User: The site on RelE, an addiction module toxin from the Parcubacteria group, mixes oily side chains with lysines and arginines. How can a nanobody cover the hydrophobic parts while accommodating the charges beside them?

The target: MRKIFPTGTFCRDVKRIVRRKRDISALYEIIEYLRIGKDIRLTSRPHKLQGKYEGCWECHIESDWILVWEYEDGGIVLARTGSHADLFE

The starting nanobody: QVKLEESGGGLVQAGRSLRLSCAASEHISSLLLMGWFRQAPGKERESVAVIVIDDGSTSYADSVKGRFTISRDNAKKTLYLQMNSLKPEDTAVYYCAAADEENFLLSSWGQGTQVTVSS

Reply: Burying hydrophobic surface is generally favorable, but a charge that loses its water needs a polar partner. All structures and binding effects here are computed, resting on a model's assessment of the interface rather than on measurement. Numbering runs sequentially along each chain, without an antibody scheme. Mutations are always in the nanobody, and each design is made from and compared with the best so far, the reference.

User: Assess whether D55→E, E102→S and N103→T damage predicted binding. D55 in CDR2 forms a salt bridge with target R19, and the other two, in CDR3, graze target P6.

Reply: They don't; predicted binding improves, and this becomes the reference. E55 keeps the bridge and also lies against target K15, while S102 and T103 brush target I4 and P6. Binder F104 gains packing and a backbone hydrogen bond with target Y28, although binder D54 loses its bridge to R19. CDR3 may sit better, but no single mutation can take the credit.

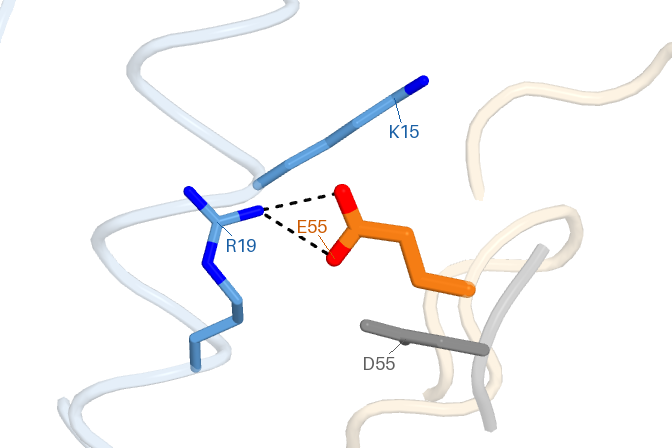
D55→E beside target K15 and R19, with the old side chain gray, the new one orange and target residues blue. Only one of the repeated predictions is pictured each time, with dashes for its possible hydrogen bonds; a bond that most other predictions lack is treated as absent in the text.

User: Good or bad for binding: S57→I, E101→D and T103→Y? S57 rests on target R19 and E101 on C11, while T103 skims I4 and P6.

Reply: Bad, by a large predicted margin. No reliable complex emerges, so contacts cannot explain the loss. Isoleucine and tyrosine may be too bulky for these positions.

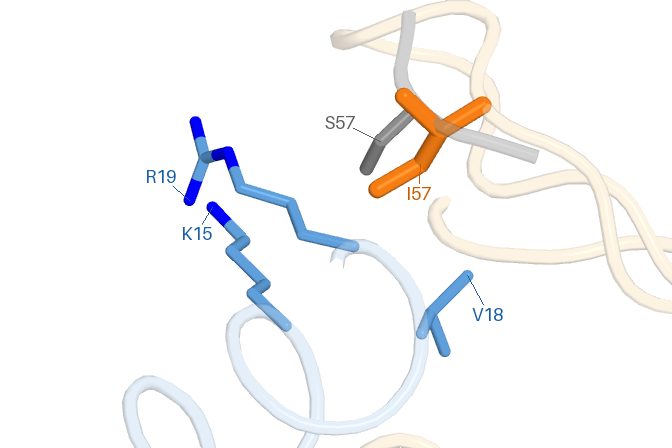
S57→I with target K15, V18 and R19.

User: What's the binding outcome of E55→F, E101→K and F104→Y? E55 meets target K15 and R19, E101 touches C11, and F104 nestles among P6, F10, V14, L27, Y28 and I31.

Reply: A large predicted reduction, with the binding geometry uncertain. Removing acids near a basic helix and bringing a hydroxyl into a hydrophobic patch are both plausible costs.

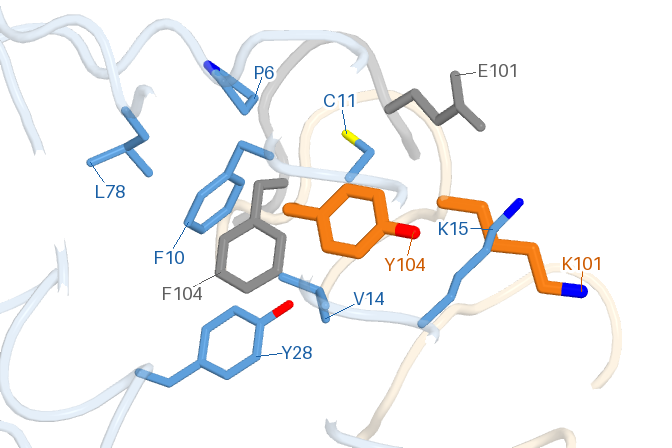
F104→Y and E101→K with target residues including F10, C11, V14 and Y28.

User: Tag the V50→W, E55→G, S59→E design as better, worse or tie. In CDR2, V50 touches target I24, E55 pairs with R19, and S59 contacts K21 and hydrogen-bonds to the R22 backbone.

Reply: Far worse in the prediction, which cannot place the nanobody dependably. Tryptophan may crowd the interface, and glycine cannot supply the salt bridge.

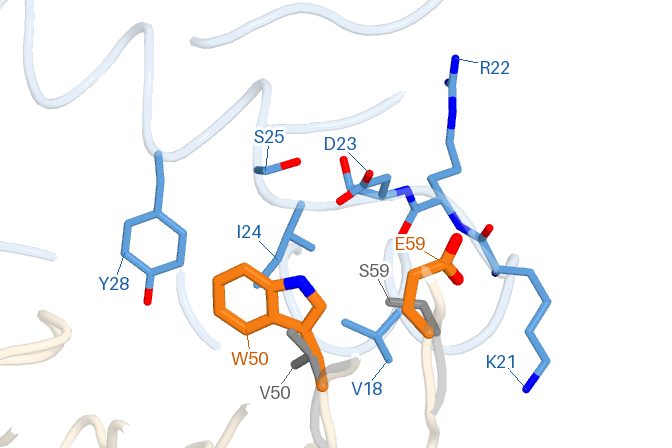
S59→E and V50→W, overlaid on the earlier design's pose, near target K21, R22, D23 and I24.

User: Assess whether E55→D, E101→K and S102→E damage binding. E55 meets target K15 and R19, E101 rests on C11, and S102 grazes I4 and P6.

Reply: They do; predicted binding suffers greatly. D55 still bridges to target R19, but K101 hardly reaches C11, and binder L32 loses contact with target K15. Two mutations merely restore starting residues, so suspicion falls on the lysine, whose charge may suit this basic helix poorly.

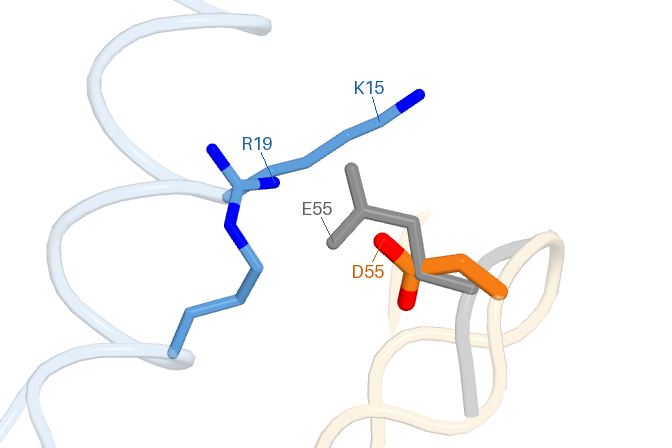
E55→D beside target K15 and R19.

User: Are I28→L, A99→L and L105→R good or bad for binding? Binder I28 in CDR1 has no lasting target contact. In CDR3, A99 brushes target Y28 and L105 lies against I4.

Reply: Good, as predicted, and all three enter the reference. R105 forms a salt bridge with target E32 and lies along R35 despite their like charges. Binder T103 and F104 gain backbone hydrogen bonds to R35, and F104 reaches target L78 while losing its hydrogen bond to Y28. The gain may come from CDR3 resettling as a whole.

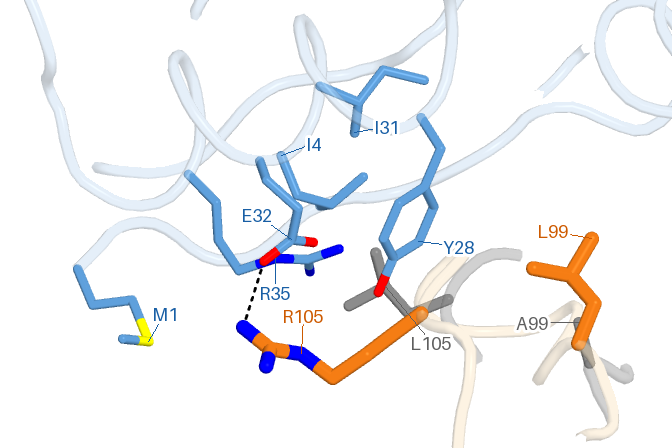
L105→R and A99→L with target residues including I4, Y28, E32 and R35.

User: What happens to binding with D54→N, F104→Y and L106→I? D54 pairs with target K15, F104 fills the hydrophobic patch, and L106 packs against target Y28 and makes a backbone hydrogen bond to it.

Reply: A steep predicted reduction, without a trustworthy structure. Both designs with Y104 fare badly, consistent with a cost for burying its hydroxyl, though the lost charge or isoleucine's branching could also matter.

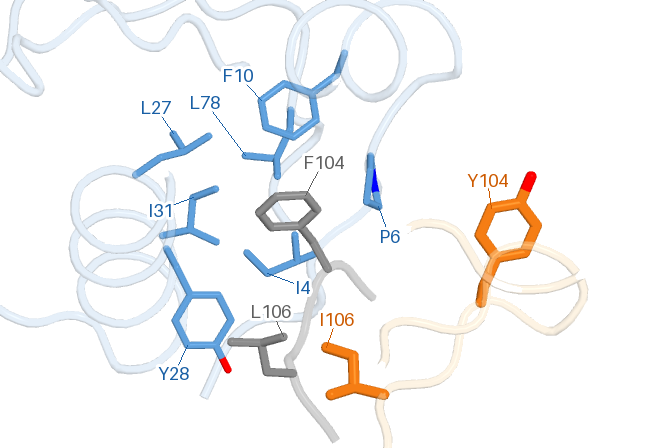
F104→Y and L106→I, overlaid on the earlier design's pose, near target F10, Y28, I31 and L78.

User: Better, worse or tie for S30→G with E55→D? S30 in CDR1 makes no consistent target contact, while E55 lies against target K15 and R19 and bridges to the latter.

Reply: Better in the prediction, making this the reference. D55 retains the bridge. Binder L32 gains contact with target V14, and binder D54 with target K15, while binder S57 loosens from target R19 and binder S59 loses its hydrogen bond. Glycine may let CDR1 adjust, or the shorter acid may leave room for its neighbor.

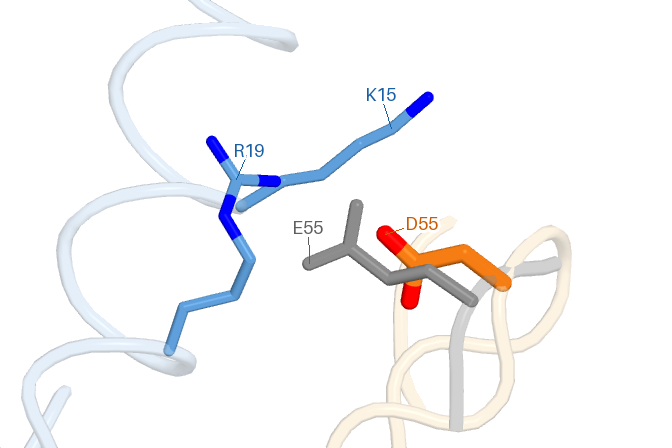
E55→D with target K15 and R19.

User: Assess whether D55→E, E101→A and L106→Y damage binding. The old residues engage target R19, C11 and Y28, respectively.

Reply: They don't; predicted binding is stable, and the reference stays. E55 keeps the bridge and adds packing on target K15 and R19, A101 only grazes P6, and Y106 preserves both interactions with Y28. Small losses, including binder L32 against target V14, may offset the gains.

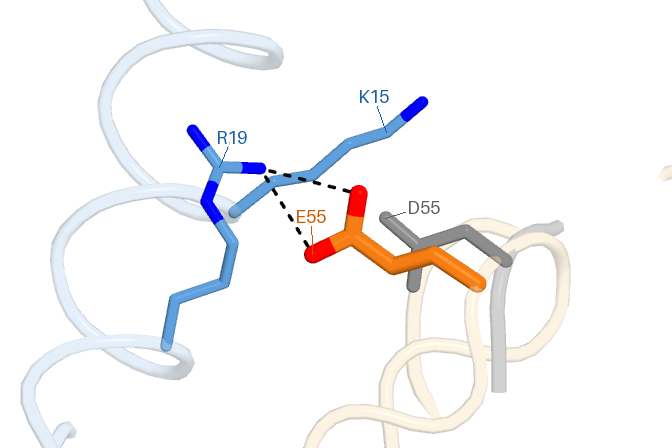
D55→E beside target K15 and R19.

User: Good or bad for binding: just D55→E and L106→Y, at the contacts with target R19 and Y28?

Reply: Neither good nor bad, by the prediction. The salt bridge and backbone hydrogen bond both survive. Either acid apparently reaches the flexible arginine, and tyrosine seems able to replace leucine's packing.

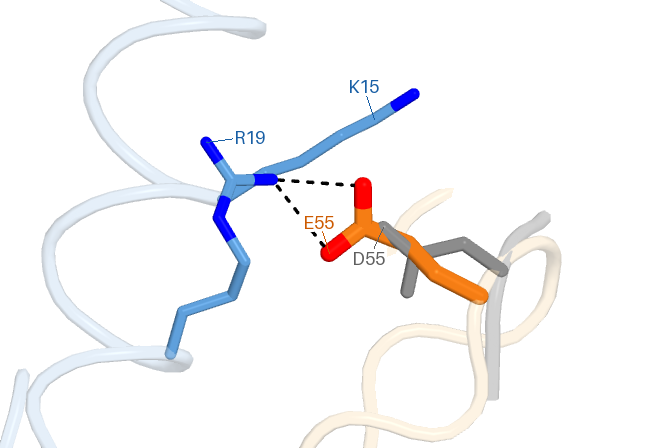
Target K15 and R19 around D55→E.

User: What's the binding outcome of L33→K, L99→K and F104→T? L33 rests on target I24, L99 now touches Y28, and F104 contacts F10, V14, Y28, I31 and L78.

Reply: A large predicted reduction, with no dependable arrangement to inspect. Two hydrophobic contacts become charged and a broad ring becomes a small polar group, which probably leaves the target's oily surface poorly covered.

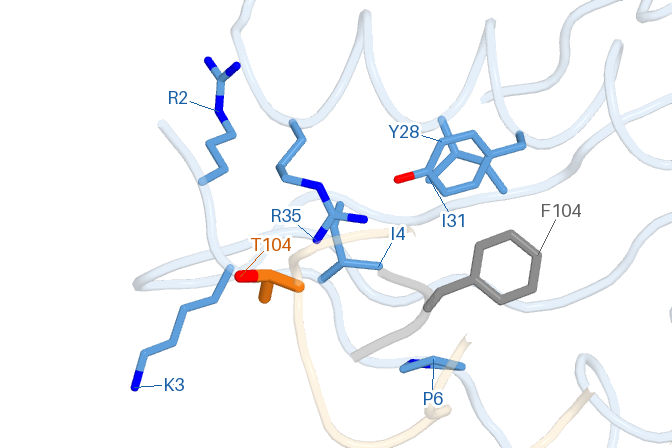
F104→T, overlaid on the earlier design's pose, near target I4, P6, Y28, I31 and R35.

User: Tag D55→E, D100→N and L106→Y as better, worse or tie. D55 and L106 meet target R19 and Y28, while D100 in CDR3 has no regular target partner.

Reply: A predicted tie. E55 and Y106 maintain those interactions, and N100 likewise finds no partner, suggesting that this position's charge matters little to the interface.

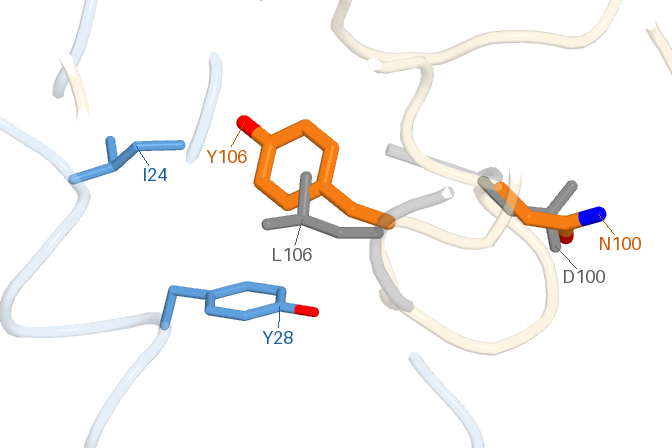
L106→Y and D100→N with target I24 and Y28.

User: Do L33→Y, S59→Y and R105→H damage binding? The old side chains lie against target I24, K21 and R35, respectively.

Reply: They do; predicted binding suffers badly. Y33 keeps target I24 and Y59 spreads across K21, R22 and D23, but H105 scarcely meets R35. Binder L32 loses target C11, and binder L106 loses its hydrogen bond to target Y28. The added rings or the histidine may shift the nanobody off more useful contacts.

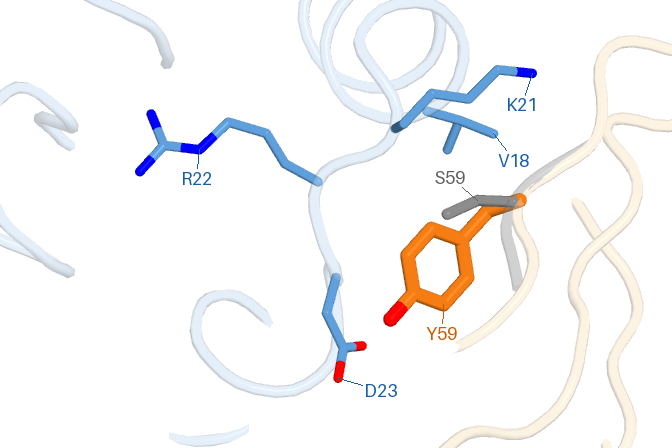
S59→Y with target V18, K21, R22 and D23.

User: Good or bad for binding: E101→A and L106→Y, where the old residues touch target C11 and Y28?

Reply: Neither; predicted binding is about the same. A101 brushes target P6 and C11, and Y106 holds on to Y28. The glutamate appears dispensable, so any harm from lysine there probably involves more than losing an acid.

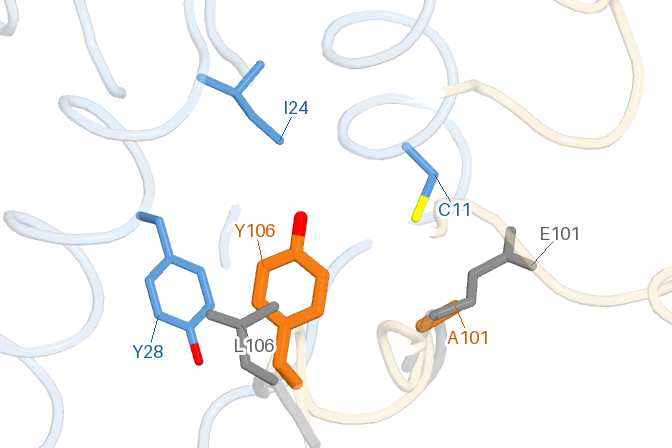
L106→Y and E101→A with target C11, I24 and Y28.

User: What's the outcome for binding of S57→N, F104→L and L106→K? S57 skims target V18 and R19, F104 occupies the hydrophobic patch, and L106 engages Y28.

Reply: A sharp predicted reduction. N57 rests on target R19. L104 keeps the backbone hydrogen bond to target R35 and touches P6 and F10, but gives up V14, Y28, I31 and L78. K106 still meets Y28, without the hydrogen bond. Leucine seems too small for the patch, although the other mutations may contribute.

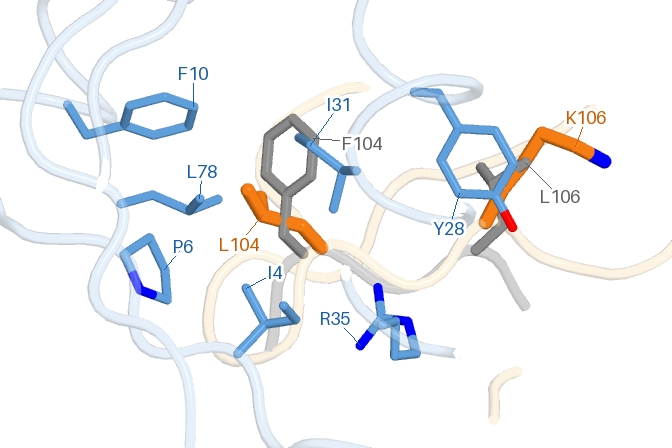
F104→L and L106→K with target residues including P6, F10, Y28 and R35.

User: Better, worse or tie for D55→E with E101→A, replacing the partners of target R19 and C11?

Reply: A tie, as modelled. E55 bridges to target R19 and picks up packing on K15 as binder D54 loses it, while A101 lightly touches target P6 and C11. It looks like an even exchange.

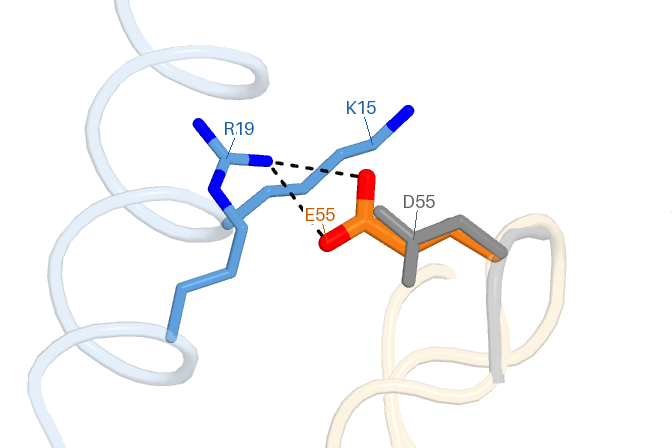
D55→E near target K15 and R19.

User: Assess whether L32→R, D54→G and L106→S damage binding. L32 covers target C11, V14 and K15, D54 bridges to K15, and L106 lies on Y28.

Reply: They do; predicted binding falls heavily, and no credible complex forms. Adding a positive charge near target K15 while removing its acidic partner is probably unfavorable, and serine offers Y28 little surface.

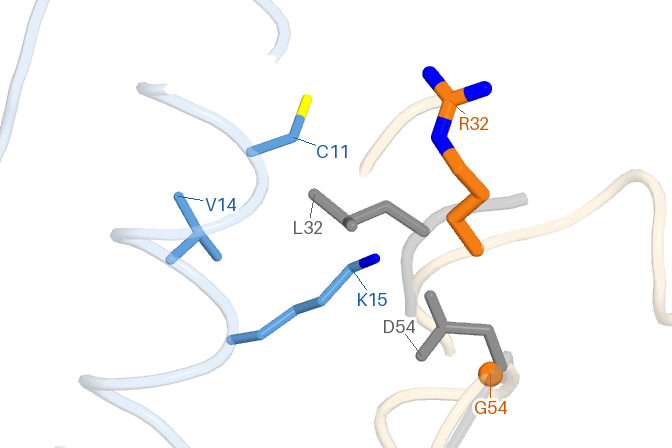
L32→R and D54→G, overlaid on the earlier design's pose, with target C11, V14 and K15.

User: Are D55→E and D100→N good or bad for binding? D55 pairs with target R19, and D100 has no persistent target contact.

Reply: Neither, according to the prediction. E55 keeps the bridge and touches target K15, while N100 stays uninvolved. Preserving the charge that faces the target seems sufficient here.

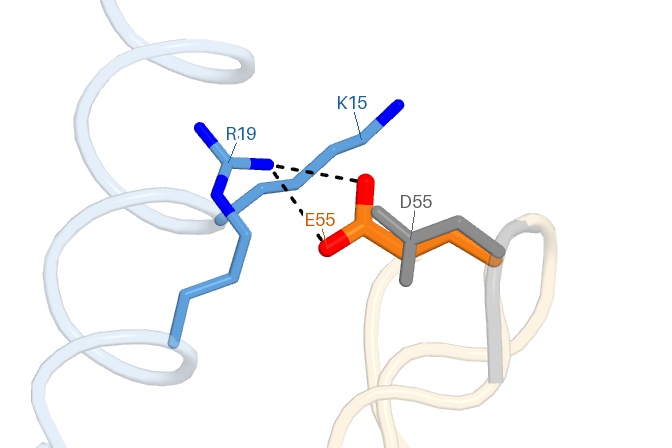
D55→E alongside target K15 and R19.

User: What's the binding outcome of L32→W, D54→Y and S59→G? L32 sits on target C11, V14 and K15, D54 pairs with K15, and S59 touches K21.

Reply: A large predicted reduction, with placement too uncertain to read contacts. Two big rings may crowd the helix around target K15, and tyrosine cannot replace the salt bridge.

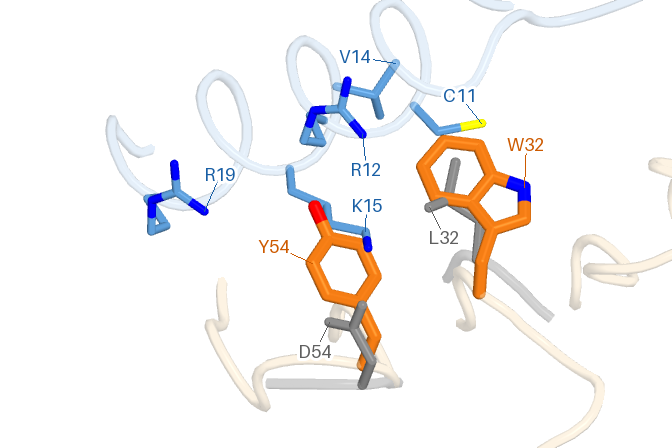
L32→W and D54→Y, overlaid on the earlier design's pose, near target C11, V14, K15 and R19.

User: Which design is best overall?

Reply: The reference established by S30→G and E55→D, which is predicted to bind far better than the start and has a confidently modelled interface. It carries I28→L, S30→G, A99→L, E102→S, N103→T and L105→R, with position 55 back at aspartate.

Its sequence: QVKLEESGGGLVQAGRSLRLSCAASEHLSGLLLMGWFRQAPGKERESVAVIVIDDGSTSYADSVKGRFTISRDNAKKTLYLQMNSLKPEDTAVYYCAALDESTFRLSSWGQGTQVTVSS

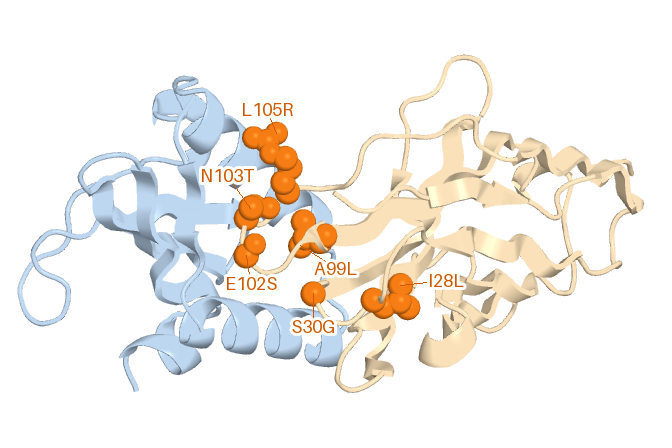
The whole final complex, with the target pale blue, the binder pale orange and side chains that differ from the start as orange spheres.

User: What does this target want from a binder?

Reply: The predictions favor a hydrophobic center with acids beside it. Binder F104 covers target F10, V14, Y28, I31 and L78. Around it, binder L32 lies on target C11, V14 and K15, binder L33 on target I24, and binder L99 and L106 on target Y28, with tyrosine also accepted at 106. In CDR2, V52 covers target K15 and V18, D54 pairs with K15, and either acid at 55 pairs with R19.

Backbone hydrogen bonds link binder T58 to target K21, binder T103 and F104 to target R35, and binder L106 to target Y28. Binder R105 also lies along R35, though its bridge to target E32 is absent from the final model. Binder positions 100 and 101 tolerate asparagine and alanine, respectively.

The predictions disfavor designs that replace F104, remove the acid at 54 or 55, put lysine at 101, or bring positive charges or large rings to 32 and 33. Those mutations always come with others, so each warning remains an inference.